# Mutations in a minibinder against general stress protein 69

The target was general stress protein 69 from Micrococcus.

Target sequence: MTSPLTDVTDLLTRRPLGSELQASGLGVGTARLGAFWQGRGVREGARTLEAALDLGVTLVDTADVYARGIAERLVGRAVATRPDVAVMTKAGLLKTPQALVAASRATGTRPSPSGLKTSAAAGRCFHPGYLRWALEGSLRRLRMEHIPVYLLHEPELSDVQDPQVVEAMTGFVREGLVGAWGVSTPDPQVAVAALDLPGTPWVQALAGPDHAALADRLTEHPRRGQAVLVGIGALGDGALVPELAERTGLPGSDVVVSLLDRAIVRMRPDAVLLGMSTAEHAVRNLARLRAGAPLLDGPTLERLLTPGEEPTA

Starting binder sequence: DSETKEILEVLIDVLEDDYDFLAENDDDDFEFEDIIEDFIELIEDLAELYGLDPGEIIAYLKKYMKKR

The predicted pose of the binder on its target:
Amino acid sequence: MTSPLTDVTDLLTRRPLGSELQASGLGVGTARLGAFWQGRGVREGARTLEAALDLGVTLVDTADVYARGIAERLVGRAVATRPDVAVMTKAGLLKTPQALVAASRATGTRPSPSGLKTSAAAGRCFHPGYLRWALEGSLRRLRMEHIPVYLLHEPELSDVQDPQVVEAMTGFVREGLVGAWGVSTPDPQVAVAALDLPGTPWVQALAGPDHAALADRLTEHPRRGQAVLVGIGALGDGALVPELAERTGLPGSDVVVSLLDRAIVRMRPDAVLLGMSTAEHAVRNLARLRAGAPLLDGPTLERLLTPGEEPTA
Amino acid sequence: DSETKEILEVLIDVLEDDYDFLAENDDDDFEFEDIIEDFIELIEDLAELYGLDPGEIIAYLKKYMKKR
Repeated sequence: MTSPLTDVTDLLTRRPLGSELQASGLGVGTARLGAFWQGRGVREGARTLEAALDLGVTLVDTADVYARGIAERLVGRAVATRPDVAVMTKAGLLKTPQALVAASRATGTRPSPSGLKTSAAAGRCFHPGYLRWALEGSLRRLRMEHIPVYLLHEPELSDVQDPQVVEAMTGFVREGLVGAWGVSTPDPQVAVAALDLPGTPWVQALAGPDHAALADRLTEHPRRGQAVLVGIGALGDGALVPELAERTGLPGSDVVVSLLDRAIVRMRPDAVLLGMSTAEHAVRNLARLRAGAPLLDGPTLERLLTPGEEPTA
Repeated sequence: DSETKEILEVLIDVLEDDYDFLAENDDDDFEFEDIIEDFIELIEDLAELYGLDPGEIIAYLKKYMKKR
């Protein structure tokens, strides 16, 4: 049984997550690691991940689509000598020609050449045959025989409610290929529905400032105690931290810790994710996290997040 | 034809990305072999789906890489 986080002060302490895992309450997100398009190379991605793990993070979140599998390769290398690190990965978004071909084979369709060239408009596939192909790819890239947590990546409500999808994912657990499964979703309806999945579902749900109503629904859900709830997107979009830092005169890392603490207080998740782009950002944010309570108290931060409010002098 | 040209463009885009990754990460034989095997499987899959000769595709891509 997992006890929800209460505030930011114990995020690096290892804790039970579901029945079989122990990891830090803070996880590192890897969506921005290894992306060639952003001028960040493989080496910076590796250094960033290594820095977070060396500073006490023992929960890592990745996905097969992050940097077309490069993020999973970096994670696999980084955790190879760190058996205490738990890994979550995801499948279902079609962002590569390989994924489109595999989905086409599983569904008996034929992709168009123009569809094969798109990277941003890729569809989704949760057909059981596709999910097995994707899982096998993730196992290879991560260099694992067993993935601790395997998630449907941004499924529709109908996918979460599809018995064939549920059976495929439950089957991977029975086969010993994954330890637990669940959903990562930006959709409030999907997040709430995922708490009704059998066993101990893992649910990654939005924890940012615009999602207070979702936080209430998840916290009050009758099956909240049977799930592992992971807060994602606690920092909002890429503009929120710089904007609040400018408005308050505080360093970005103080704003980061304040937003994480807010997400924890509102959502009461079992874990929360922090995305990191560079080793310098990882070191700075984790050092600030260890330094103590946030400088923006809850009431002040809520006023700053309310549209039309001006900070008091 | 135009369909064949589009398939080759898809493969070139993947090849360029794989090359760039391997150039930055050339000290891991496992990743090199896995990435090459995955790319060969893509060539074979697309050749089958579009009625193309995988050997001719591979020859074309080898010429492309020599000019790079």

All structures and binding outcomes described here were computed, not measured.

## E3L/Y50L

In the starting binder, the first parent, Glu3 formed a salt bridge with target Arg110 and touched Pro113. Binder Tyr50 lay against both and hydrogen-bonded to the backbone of target Pro111. With leucine at both positions, the candidate ranked far worse and was dropped. It could not be placed reliably on the target. Leucine can make neither polar interaction, a plausible cause, although the two effects were not separated.

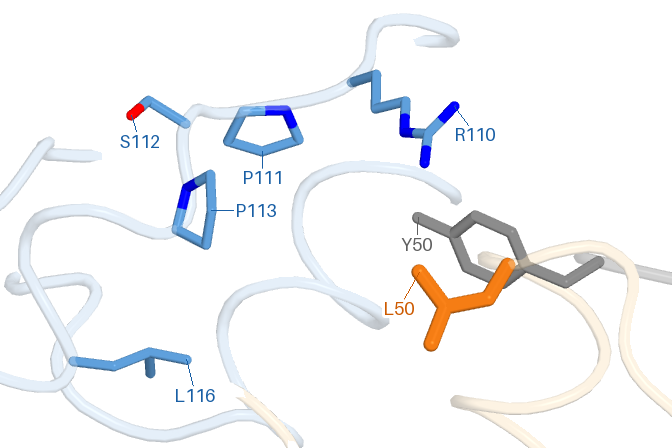
Y50L beside target Arg110, Pro111 and Pro113, with the old side chain gray, the new one orange and target residues blue. Each close-up shows one of several predicted models, with close polar atoms joined by dashes; some don't hold up in repeat predictions, and the text doesn't count them.

## E9K

This mutation reversed the charge of binder Glu9, which paired with target Lys117. The ranking was essentially unchanged, and the parent was kept. Lys9 sat near the like charge of Lys117, so the original salt bridge probably contributed little.

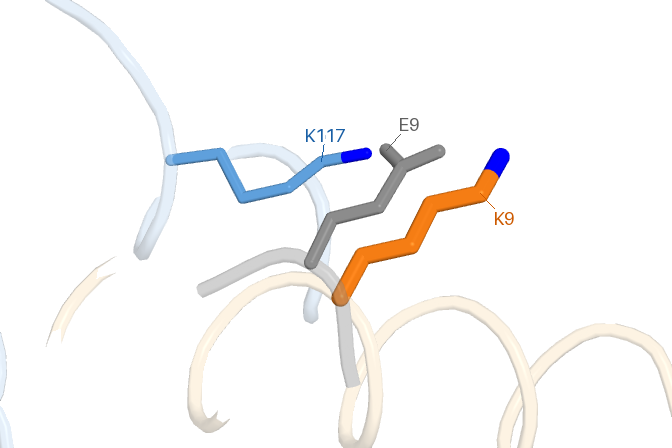
E9K beside target Lys117.

## E3I/I7V

Binder Glu3 and Ile7 both touched target Pro113, and Glu3 also paired with Arg110. The candidate ranked worse and was discarded. Val7 retained the proline contact, whereas Ile3 only grazed that ring and made no salt bridge. Either the lost charge or reduced packing could have been responsible, and distant contacts also changed.

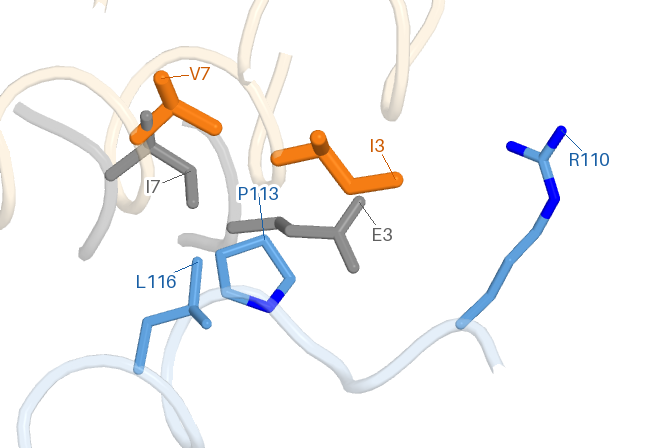
E3I/I7V with target Arg110, Pro113 and Leu116.

## E3R/D38Q

Binder Glu3, the partner of target Arg110, became arginine, while Asp38, hydrogen-bonded to target Gln98, became glutamine. This pair ranked worse, leaving the parent in place. Arg3 scarcely reached target Pro113, and Gln38 hydrogen-bonded to target Arg140. Both mutations made the binder less negative, which probably suited this arginine-rich surface poorly.

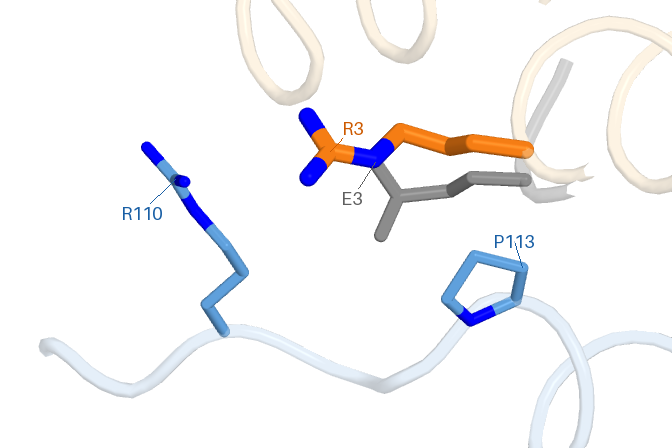
E3R near target Arg110 and Pro113.

## F21Y/E24V

In the binder's first helix, Phe21 lay among target Phe36, Val42, Ile70 and Arg73, while Glu24 touched Val42 and hydrogen-bonded to its backbone. The candidate ranked better and became the parent. Tyr21 contacted target Ile70, Arg73 and Leu74 and added a hydrogen bond to Arg77, while Val24 rested against Val42. The added hydroxyl, the nonpolar match between valines, or both may have helped.

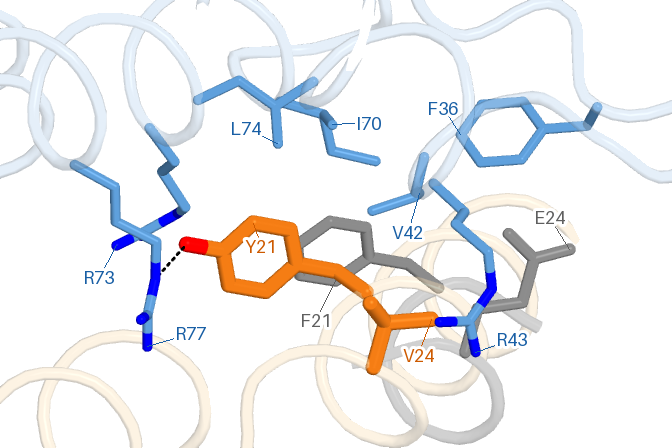
F21Y/E24V among target Phe36, Val42, Ile70, Arg73, Leu74 and Arg77.

## D27E/D34S

Binder Asp27, in a loop, formed a salt bridge with target Arg77, and Asp34, in the second helix, bridged target Arg73 and Arg140. Mutating both gave a worse ranking, so neither change was retained. Glu27 found no stable partner, while Ser34 hydrogen-bonded to Arg73 and touched Arg140. Binder Asp38 picked up both of these arginines, but apparently did not make up for the lost charge pairs.

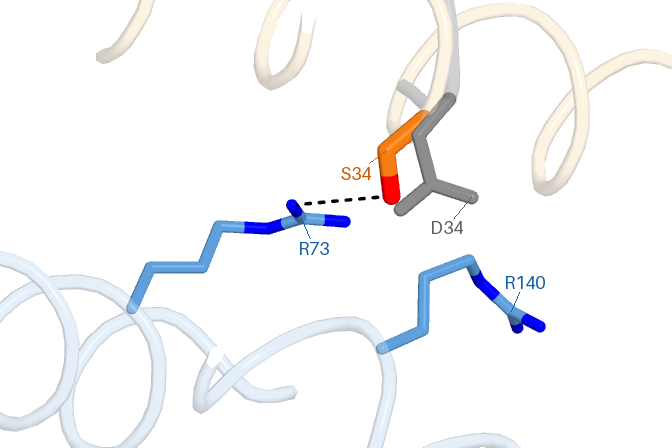
D34S with target Arg73 and Arg140.

## E3N/I35Q

In this parent, Glu3 touched target Pro113 and Ile35 lay against target Arg73. The candidate carrying two amides in their place ranked far worse and was rejected. Asn3 only brushed the proline, Gln35 had no lasting target contact, and binder Tyr21 lost its interactions with Arg73 and Arg77. Disturbed packing around Arg73 may have contributed, as may the lost charge at position 3.

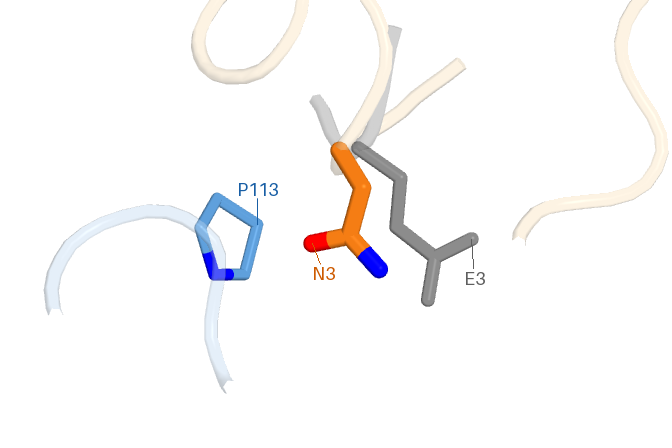
E3N near target Pro113, with the parent superimposed on the new pose.

## N25F

Binder loop residue Asn25 lay against target Arg77 and hydrogen-bonded to it. With phenylalanine there, the candidate ranked about level with the parent, which was retained. The ring contacted target Leu74 and Arg77, so added packing perhaps offset the missing hydrogen bond.

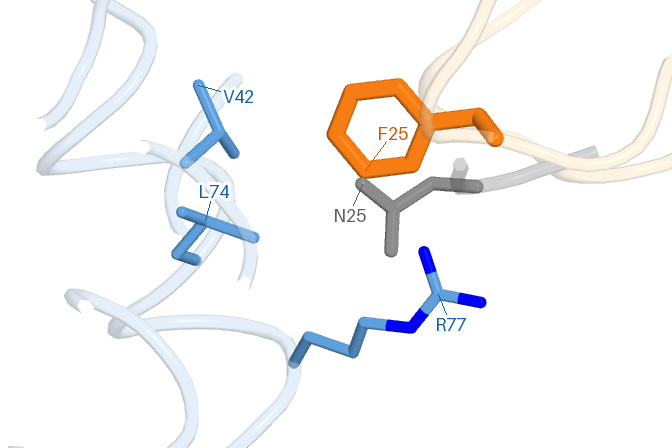
N25F near target Val42, Leu74 and Arg77.

## E31L

Glu31, in the binder's second helix, formed salt bridges with target Arg73 and Arg77. Leucine ranked worse and was not kept. The pose shifted, with Leu31 meeting target Val42 and Ile70 and binder Asp17 losing its salt bridge to target Arg68. The carboxylate had probably helped to position the binder over the arginine cluster.

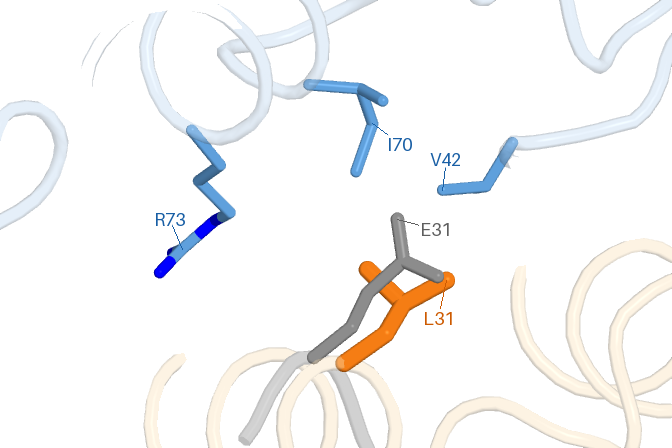
E31L with target Val42, Ile70 and Arg73, the parent overlaid on the new pose.

## F30W

Binder Phe30, early in the second helix, rested on target Arg143. Enlarging it to tryptophan made no clear difference to the ranking, and phenylalanine stayed. Trp30 lay against target Arg140 instead, apparently an even exchange of one aromatic–arginine contact for another.

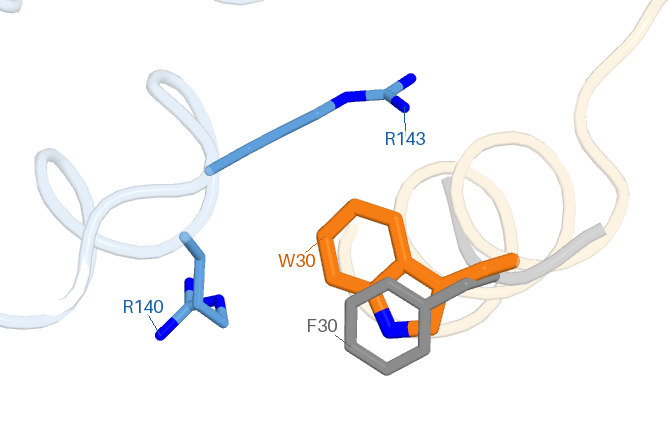
F30W beside target Arg140 and Arg143.

## I35L/Y50H

Binder Ile35 contacted target Arg73, while Tyr50 touched target Pro113 and Leu116 and hydrogen-bonded to the Pro111 backbone. The double mutant ranked far worse and was set aside. Leu35 made only marginal contact with Arg73. His50 touched Pro113 and hydrogen-bonded to target Arg110, but lacked the backbone bond. The shape of isoleucine or the reach of tyrosine may have mattered, though neither was tested alone.

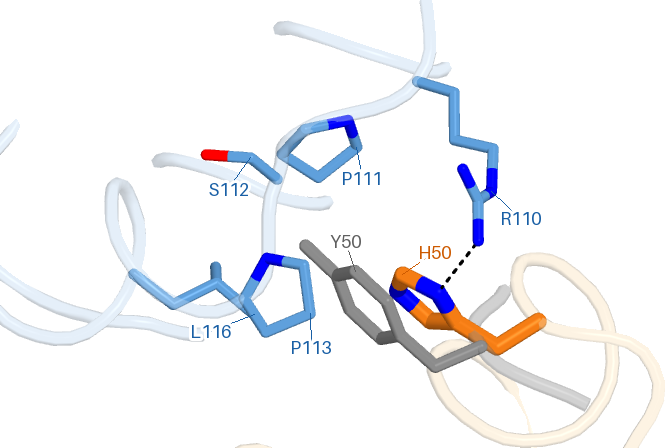
Y50H with target Arg110, Pro111, Pro113 and Leu116.

## E6I

Glu6, in the binder's first helix, touched target Pro113 and Ser114 and hydrogen-bonded to the serine's backbone. Isoleucine ranked better and was carried forward. Ile6 lost the hydrogen bond but still touched both residues and also reached target Lys117. Elsewhere, binder Asp13 paired with Lys117, and binder Leu46 and Leu49 gained contacts with target Pro97 and Val101, respectively. A nonpolar side chain probably suited the proline ring and the lysine's aliphatic stem.

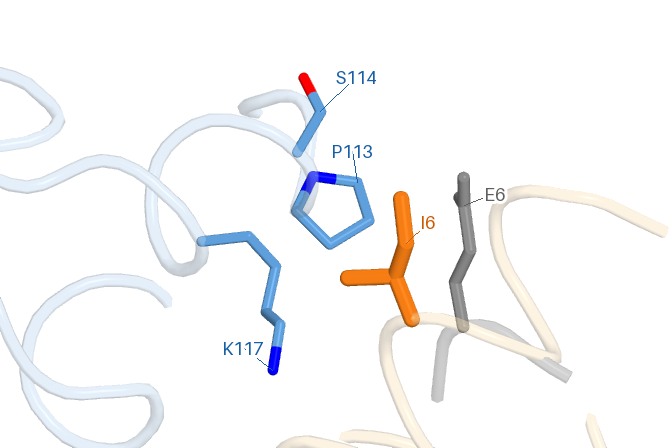
E6I beside target Pro113, Ser114 and Lys117.

## Y60K

Tyr60, in the binder's third helix, had no persistent contact with the target. The lysine candidate ranked much like the parent and was not adopted. Lys60 had no target partner either, consistent with a position outside the interface.

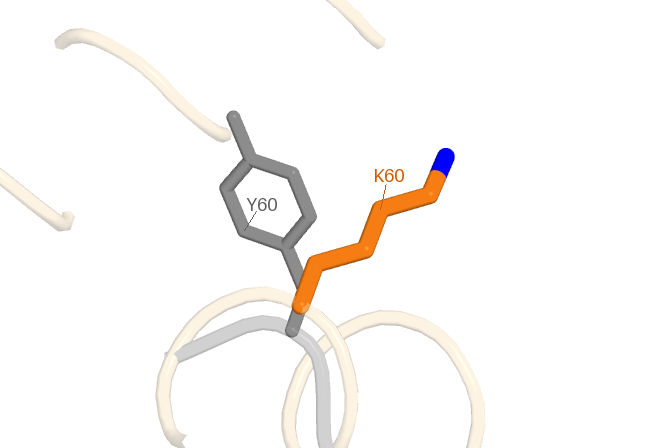
Y60K, with no target residue close enough to be shown.

## N25Y/I43V

Binder Asn25 hydrogen-bonded to target Arg77, whereas binder Ile43 did not consistently reach the target. The ranking stayed about the same, and the parent was kept. Tyr25 spread over target Val42, Leu74 and Arg77, binder Tyr21 lost its Leu74 contact, and Val43 remained off the interface. As with phenylalanine, a ring at position 25 seemed to trade contacts without net benefit.

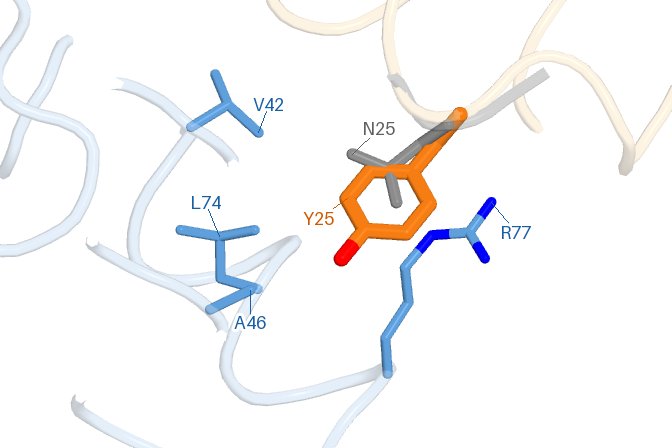
N25Y near target Val42, Ala46, Leu74 and Arg77.

## V10A

Val10, in the binder's first helix, sat against target Pro97 and Leu116. Trimming it to alanine gave a candidate that ranked better and replaced the parent. Ala10 touched only Pro97, while binder Tyr50 gained contact with target Leu100 and binder Asp38 paired with target Arg140. Other contacts were lost, including the salt bridge from binder Glu9 to target Lys117. The local contacts did not explain the gain, although a smaller side chain may have let the helices settle differently.

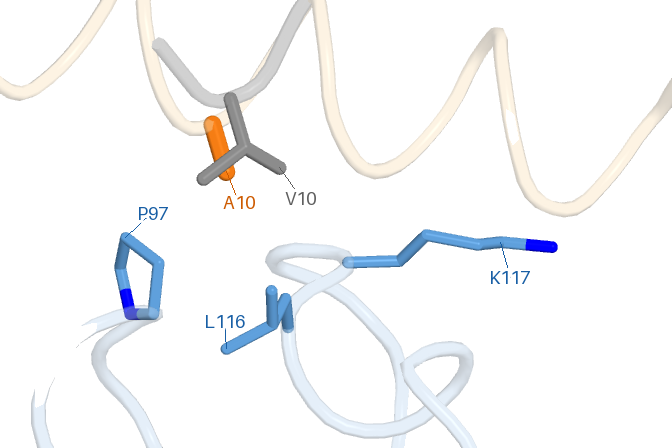
V10A with target Pro97, Leu116 and Lys117.

## E6I/V10A/F21Y/E24V

The best design carried these four mutations. It ranked far better than the starting binder, and its interface was predicted with confidence.

Final binder sequence: DSETKIILEALIDVLEDDYDYLAVNDDDDFEFEDIIEDFIELIEDLAELYGLDPGEIIAYLKKYMKKR

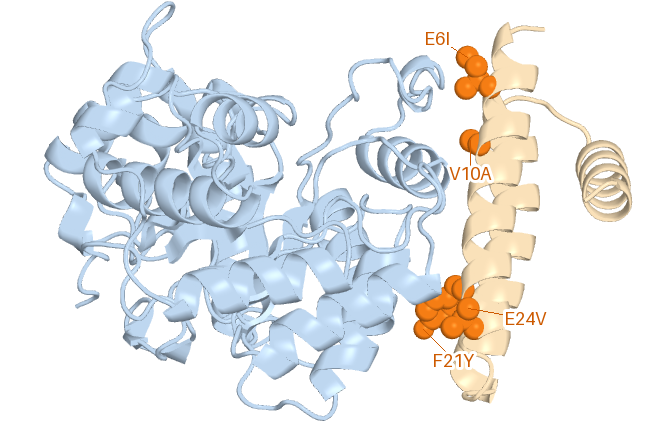
The final complex, with the target pale blue, the binder pale orange and the E6I/V10A/F21Y/E24V side chains as orange spheres.

The predictions favored a binder that offered acids to the target's arginines and nonpolar side chains to its prolines and aliphatic residues. Binder Glu31, facing target Arg73, Arg77 and Arg143, had the most direct support among the acids. Binder Glu3, Asp27, Asp34 and Asp38 also appeared worth keeping, although each was mutated only alongside another position.

Along the target surface from Pro97 to Lys117, the preferred binder had nonpolar Ile6 and small Ala10, with Tyr50 reaching the Pro111 backbone. Binder Leu42, Leu46 and Leu49 added packing there but were not varied. Around target Val42, Ile70 and Arg73, the favored combination was aromatic, hydrogen-bonding Tyr21 with branched Val24 and Ile35.

Binder positions 9, 25, 30, 43 and 60 tolerated the mutations tried without benefit. The predictions argued against removing acids that faced the arginines, even in exchange for hydrophobic contact, and against every mutation pair that replaced Ile35 or Tyr50.